# Fitting an antibody to a polar site on PCC7424_0673

A largely polar surface poses a chemical problem: every group that a binder covers gives up water, and the new contacts must repay that loss. This site on the UPF0235 protein PCC7424_0673 from *Gloeothece citriformis* spans helices, strands and loops, and scatters a few hydrophobic side chains among serines, amides and charges.

Target sequence: MKIQVKVKPNAKHQKIEEAEDGSLIISLKSPPVEGKANQELIKLLAQKYRVTKSQISIQSGLSSRNKLIEILD

Starting antibody Fv: VH: EVQLVQSGAEVKKPGASVKVSCKASGYTFTDYYIHWVRQAPGQGLEWIGYISPDNGRTTYRRKFQGRVTMTADTSTSTVYMELSSLRSEDTAVYYCARLGDSEEDETSFAYWGQGTLVTVSS VL: DVQVTQSPSSLSASVGDRVTITCRSSQSVSDSDGKNFLSWYLHKPGKAPQLLIYEASKRASGVPDRFSGSGSGTDFTLTISSLQPEDFATYYCQQRWFLPFTFGQGTKVEIK

Here is the predicted structure of the unmutated complex.
Amino acid sequence: MKIQVKVKPNAKHQKIEEAEDGSLIISLKSPPVEGKANQELIKLLAQKYRVTKSQISIQSGLSSRNKLIEILD
Amino acid sequence: EVQLVQSGAEVKKPGASVKVSCKASGYTFTDYYIHWVRQAPGQGLEWIGYISPDNGRTTYRRKFQGRVTMTADTSTSTVYMELSSLRSEDTAVYYCARLGDSEEDETSFAYWGQGTLVTVSS
Amino acid sequence: DVQVTQSPSSLSASVGDRVTITCRSSQSVSDSDGKNFLSWYLHKPGKAPQLLIYEASKRASGVPDRFSGSGSGTDFTLTISSLQPEDFATYYCQQRWFLPFTFGQGTKVEIK
């Protein structure tokens, strides 16, 4: 399954919003330092979709706020 | 000053393994991924994968999956890349690299180790 | 994997010449906001690669202004406005939008 995600770092609160096109807008507390925001994102998506963190793969946008995420079987 | 210092050159026989170290200094080690890139003689640059030193998670290019292992030691601020089942085509200079500092958009390999020559020969 | 192809593979030029190198990716390497995840590196034998350009057109810290980058999407150009003796090297473009990250095959610039 592939999901478009837009990340908003440095937020006061974590939040997952679903846009009308099915993409997610995800607010993260972490700063935009490369590994921190991605780590928090993977954790949130694993929890949301009830999968392991290793099943969450960033397909594109490793260092971008606009990401394509794949959830592996 | 950000520095990445790698271990010295290695000579190995086919079928052996090699473990290259990359010691980081001048920044918070756990804040940035460490990427590995190699260059075989007469060839271009090839990305191998990366490790998150914060939690030890890795992503490897598919062709290296099953032969490469990256680890991090936060107590020494050192990343290791081990490549097993060596073949002659694994002869290359291996580099560790880190993305540049960014407040918003500095997102390319600005910091490189000096390189480690690994020679695989009979 | 996204293929990245450079042209030319090599060139010979004199000090003071304008040098142009092109880079084409098999897919767009832009995010939805139009930011281009394309970088240029200089590489000399026995030395680590040196970042020249990131985000297609932004010079890295300490890089002389004779180096410039342009382009978007799939087509990118590195220009050296007045080649200097220290610019004799191999140049690589790299996309880092898609995993795996991929480099062009390189362009060797030889001083005539």

All structures and binding effects described here are computed, and none is measured. Numbering is sequential along each chain. Antibody residues are labelled heavy or light, and each candidate is compared with the working design, the best so far.

Initially, the heavy chain covers target V33 to Q39 and the light chain follows target Q59 to N66. Aromatic rings from both chains meet at target L62.

## 1. Heavy L99A, heavy F109L and light F101W

Grafting heavy L99A, heavy F109L and light F101W onto the starting design is predicted to loosen its grip greatly. Beforehand, heavy L99 rests against target E34 and light F101 against target L62, while heavy F109 makes no lasting contact. Afterwards, the antibody cannot be placed reliably. Crowding around target L62 or disturbed packing within the Fv is plausible, but no single edit can be blamed.

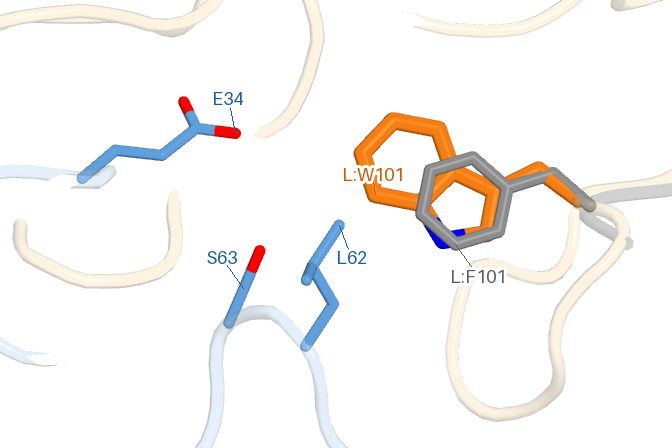
Light F101W is shown with the old side chain in gray, the new one in orange, and target E34, L62 and S63 in blue. These views use one predicted model apiece and draw its polar contacts as dashes; the description keeps to bonds found in a majority of the models.

## 2. Light S32L

Light S32L leaves the antibody a weaker predicted binder. In CDR-L1, the serine hydrogen-bonds to target N66, whereas leucine, lacking a hydroxyl, lies against target Q4. Salt bridges appear elsewhere, but some packing on target V33, Q39 and S60 is lost. The exchange seems not to pay, and the starting design stays.

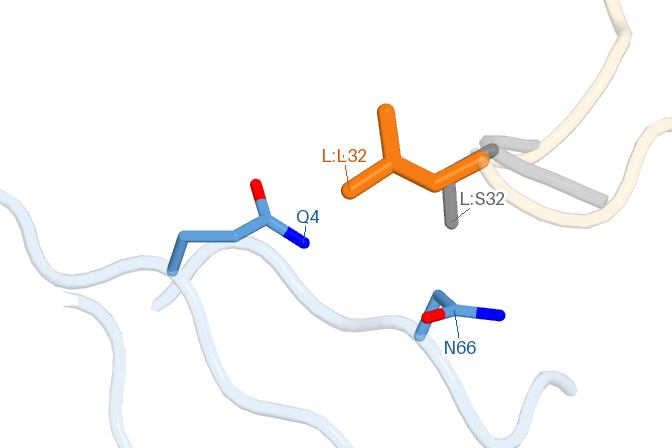
Light S32L is shown with target Q4 and N66.

## 3. Heavy D54S, light S30T and light S32L

When heavy D54S, light S30T and light S32L are combined, predicted binding gets better. In CDR-H2, heavy S54 keeps the aspartate's hydrogen bond to target Q39, but gives up its packing there and its salt bridge to target K36. Light position 30 has no stable contact before or after, and light L32 again trades target N66 for Q4.

Because light S32L alone is unfavorable, the gain presumably involves one or both of its companions, although the contacts do not show how. All three edits enter the working design.

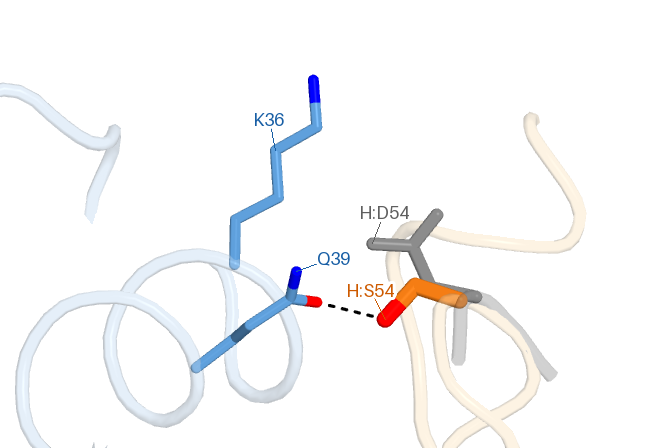
Heavy D54S is shown with target K36 and Q39.

## 4. Heavy L99G

The expected effect of heavy L99G is that binding gets weaker. Glycine removes this CDR-H3 residue's contact with target E34, and heavy E106 now hydrogen-bonds to the backbone of that glutamate, bringing like charges together. Heavy Y32 also leaves target V33. A more flexible loop and charge repulsion may both contribute, and the leucine is retained.

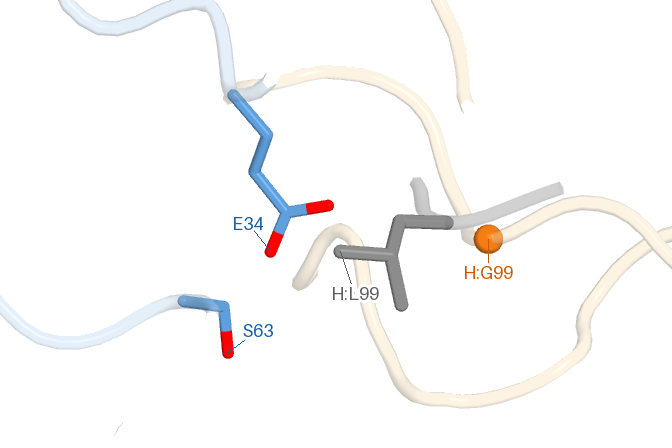
Heavy L99G is shown with target E34 and S63.

## 5. Heavy S54D, N55D and S102G

According to the structural model, heavy S54D, N55D and S102G together decrease binding slightly. Both aspartates lie against target Q39, and heavy position 54 keeps its hydrogen bond without recovering the salt bridge to target K36. Glycine removes the contact of heavy S102 with target V33. That loss, or the cost of adjacent acids, may outweigh the added packing, and the edits are dropped.

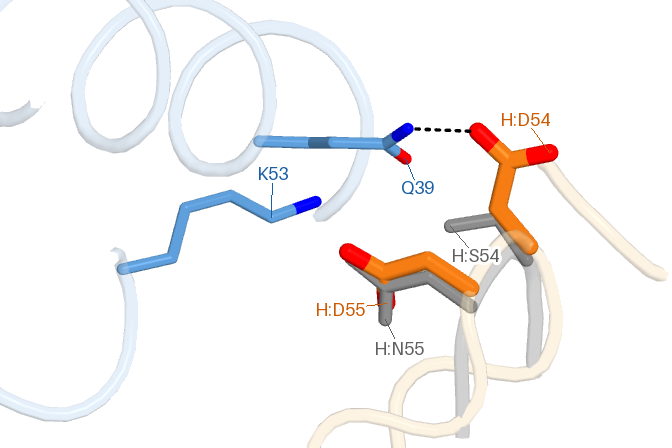
Heavy S54D and N55D are shown with target Q39 and K53.

## 6. Heavy D105N

Introducing heavy D105N into the working design loosens its predicted grip. Neither side chain touches the target consistently, so direct contacts do not explain the result. The backbone hydrogen bond between light L99 and target Q59 disappears, suggesting that removing this CDR-H3 charge shifts the wider pose. The aspartate stays.

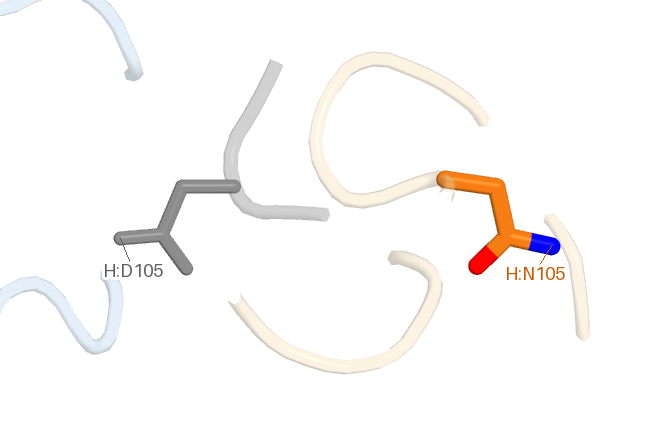
Heavy D105N is shown with the old binder laid onto the new pose and no target residue near enough to draw.

## 7. Light F98E

Light F98E is predicted to leave the antibody a far weaker binder. The phenylalanine in CDR-L3 rests on target S60, while the glutamate candidate has no dependable pose. Placing a charge against this uncharged stretch of strand may cost too much desolvation, and the edit is discarded.

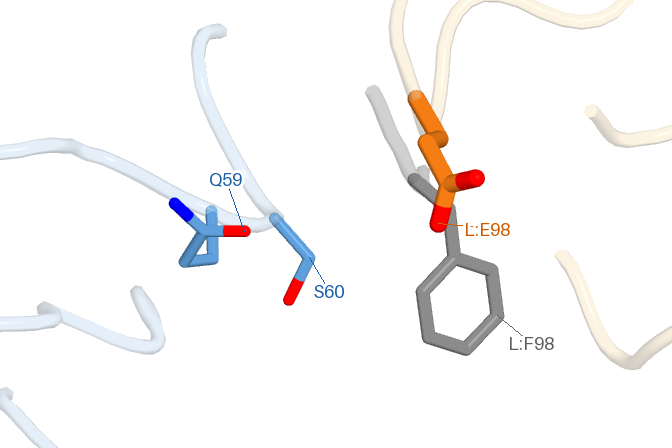
Light F98E is shown with target Q59 and S60.

## 8. Light F98W

With light F98W, computed binding stays about where it was. Tryptophan covers target S60 as phenylalanine does. Elsewhere, heavy D105 gains a salt bridge to target R65, while some packing on target V33 and E34 lapses. The position appears to tolerate a larger neutral side chain without profiting from it, and the working design is unchanged.

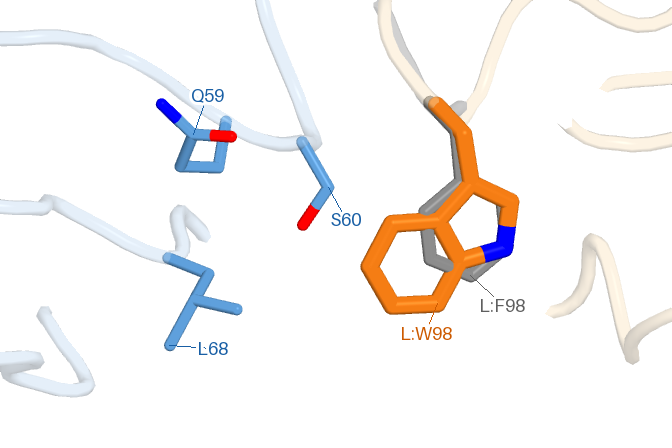
Light F98W is shown with target Q59, S60 and L68.

## 9. Heavy E106G, light L32S and light W97F

The predicted effect of heavy E106G, light L32S and light W97F is weaker binding. Heavy position 106 only grazes target S63 either way, and light S32 recovers its hydrogen bond to target N66. Light F97 keeps the backbone bond to target G61 and the packing on G61 and S64, but lacks tryptophan's reach to target S60 and N66. The smaller ring is a plausible cause, though it is not tested alone. None of the edits is kept.

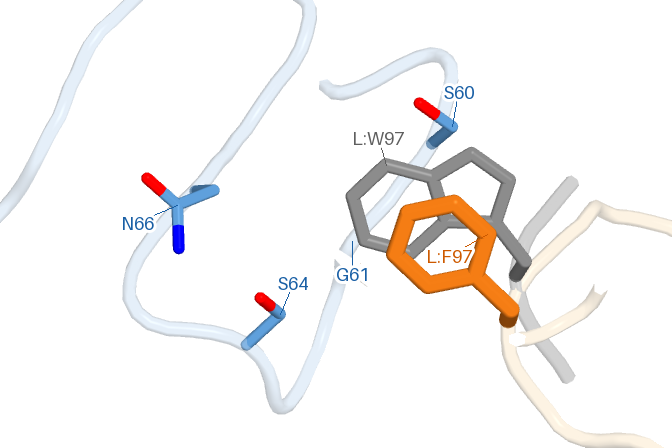
Light W97F is shown with target S60, G61, S64 and N66.

## 10. Light R96S

In the model, light R96S increases binding greatly. The arginine in CDR-L3 hydrogen-bonds to target S63, whereas the serine makes no persistent target contact. New hydrogen bonds instead run from the backbone of heavy E106 to target S63 and from that of heavy Y33 to target E34.

Accommodating a bulky, charged arginine may cost more than its bond returns, and removing it may let the heavy loops settle. The edit joins the working design.

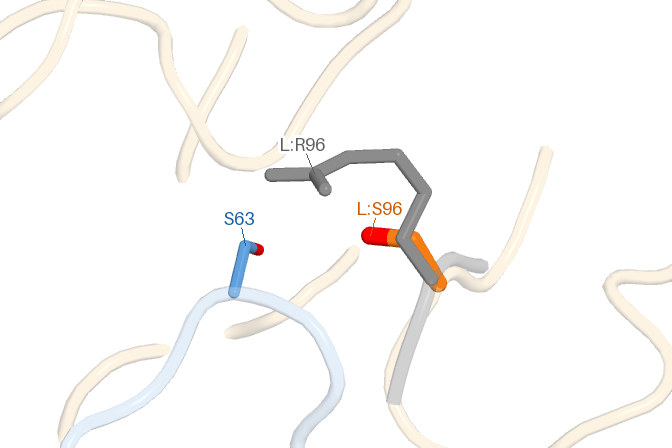
Light R96S is shown with target S63.

## 11. Light L32Q and D33Y

Grafting light L32Q and D33Y onto the working design sharply loosens its modelled grip. Light L32 lies against target Q4 and N66, but glutamine only brushes Q4. Light D33 forms a salt bridge with target K6 and a hydrogen bond with target N66, which tyrosine replaces with simple packing on N66. Losing a well-matched acid probably matters, although the two edits cannot be separated. Both are rejected.

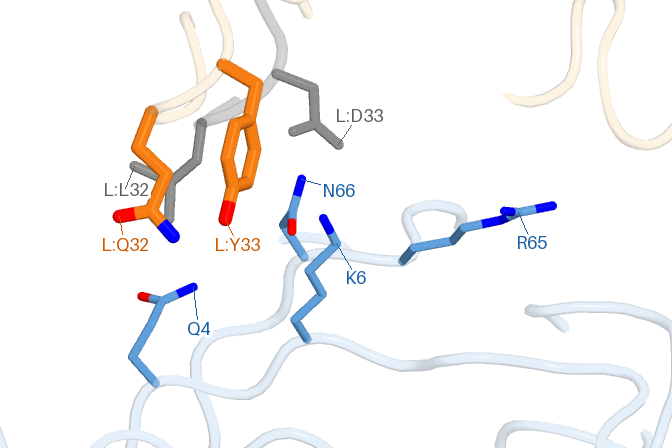
Light D33Y and L32Q are shown with target Q4, K6, R65 and N66.

## 12. Heavy E106Y and T107D

Heavy E106Y and T107D are expected to leave the antibody a weaker binder. The tyrosine rests on target S63, but the backbone hydrogen bond from that position is lost, as is the one from heavy Y33 to target E34. Heavy position 107 remains at the fringe of target S63. These are the bonds that accompanied light R96S, which supports the inference that they are useful. The working design stands.

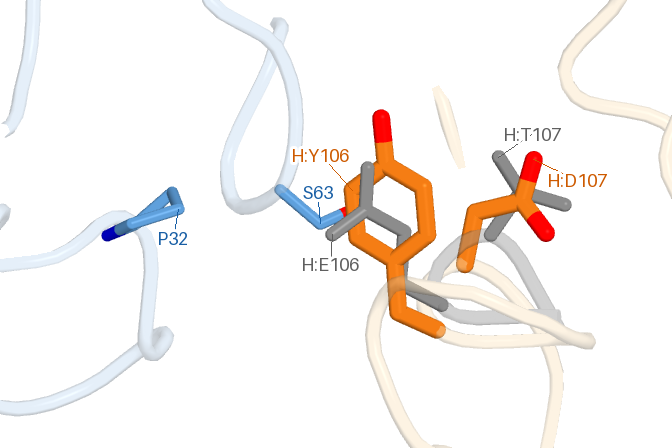
Heavy E106Y and T107D are shown with target P32 and S63.

## 13. Heavy R57L

When it comes to heavy R57L, predicted binding gets better. The CDR-H2 arginine touches target I42 and hydrogen-bonds to the backbone of target K53 and I56. Leucine instead settles against target K53 and S54, and heavy E103 gains contact with target P32. A neutral side chain may suit the lysine's neighborhood better than another positive charge does. The edit is carried forward.

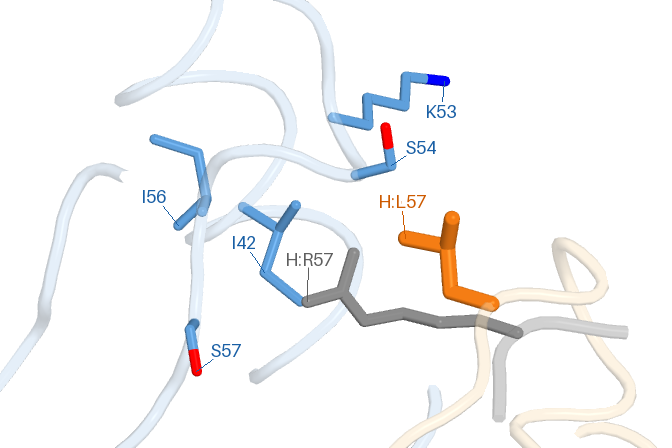
Heavy R57L is shown with target I42, K53, S54, I56 and S57.

## 14. Heavy D31N and light F98T

The expected effect of heavy D31N with light F98T is that binding gets stronger. In CDR-H1, asparagine preserves the packing on target V33 and the backbone bond to target G35. Threonine replaces ring contact with a hydrogen bond to target S60, and neighboring light L99 engages target Q59 more fully, although light W97 leaves target N66. Pairing hydroxyls is an attractive explanation, but the charge removed at heavy position 31 may also contribute. Both edits are kept.

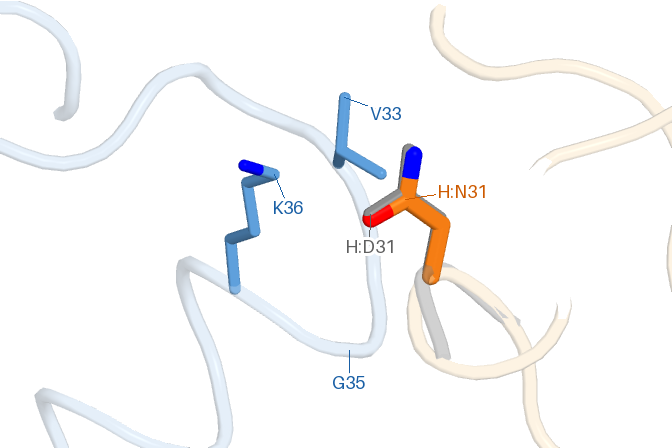
Heavy D31N is shown with target V33, G35 and K36.

## The resulting design

Candidate 14 is the best overall, with a confidently modelled interface and far better predicted binding than the start. It carries heavy D31N, D54S and R57L, and light S30T, S32L, R96S and F98T.

Final sequence: VH: EVQLVQSGAEVKKPGASVKVSCKASGYTFTNYYIHWVRQAPGQGLEWIGYISPSNGLTTYRRKFQGRVTMTADTSTSTVYMELSSLRSEDTAVYYCARLGDSEEDETSFAYWGQGTLVTVSS VL: DVQVTQSPSSLSASVGDRVTITCRSSQSVTDLDGKNFLSWYLHKPGKAPQLLIYEASKRASGVPDRFSGSGSGTDFTLTISSLQPEDFATYYCQQSWTLPFTFGQGTKVEIK

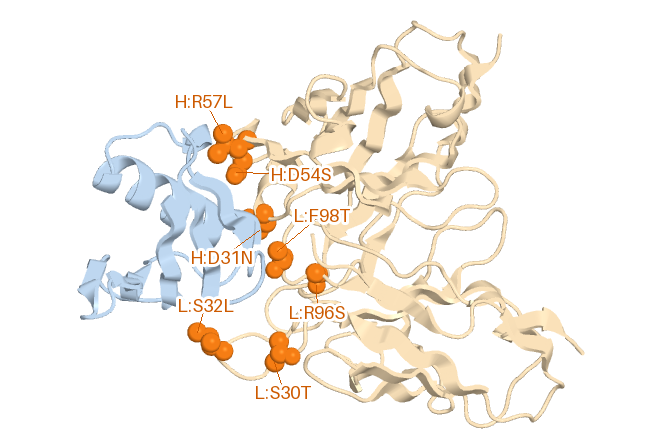
The final complex is shown with the target in pale blue, the binder in pale orange, and side chains that differ from the start as orange spheres.

## What this target wants from a binder

The predictions favor an aromatic center surrounded by well-placed hydrogen bonds. Heavy Y33, heavy Y50 and light F101 gather around target L62, while light W97 and L99 pair their backbones with target G61 and Q59. Beside them, light position 98 accepts neutral residues, with threonine in the best design. Light D31 and D33 supply polar partners for target S64 and N66.

The clearest preferences, each from a single edit, are a small serine at light 96 and a hydrophobic leucine at heavy 57, both replacing hydrogen-bonded arginines. Neutral polar residues at heavy 31 and 54 are favored too, though only tested in combination. CDR-H3 fares best with heavy L99, D105 and E106 retained, perhaps because they preserve its shape.

The predictions argue against glutamate at light 98, glycine at heavy 99 and light S32L on its own. Less directly, they discourage shrinking light W97 or replacing the acid at light 33.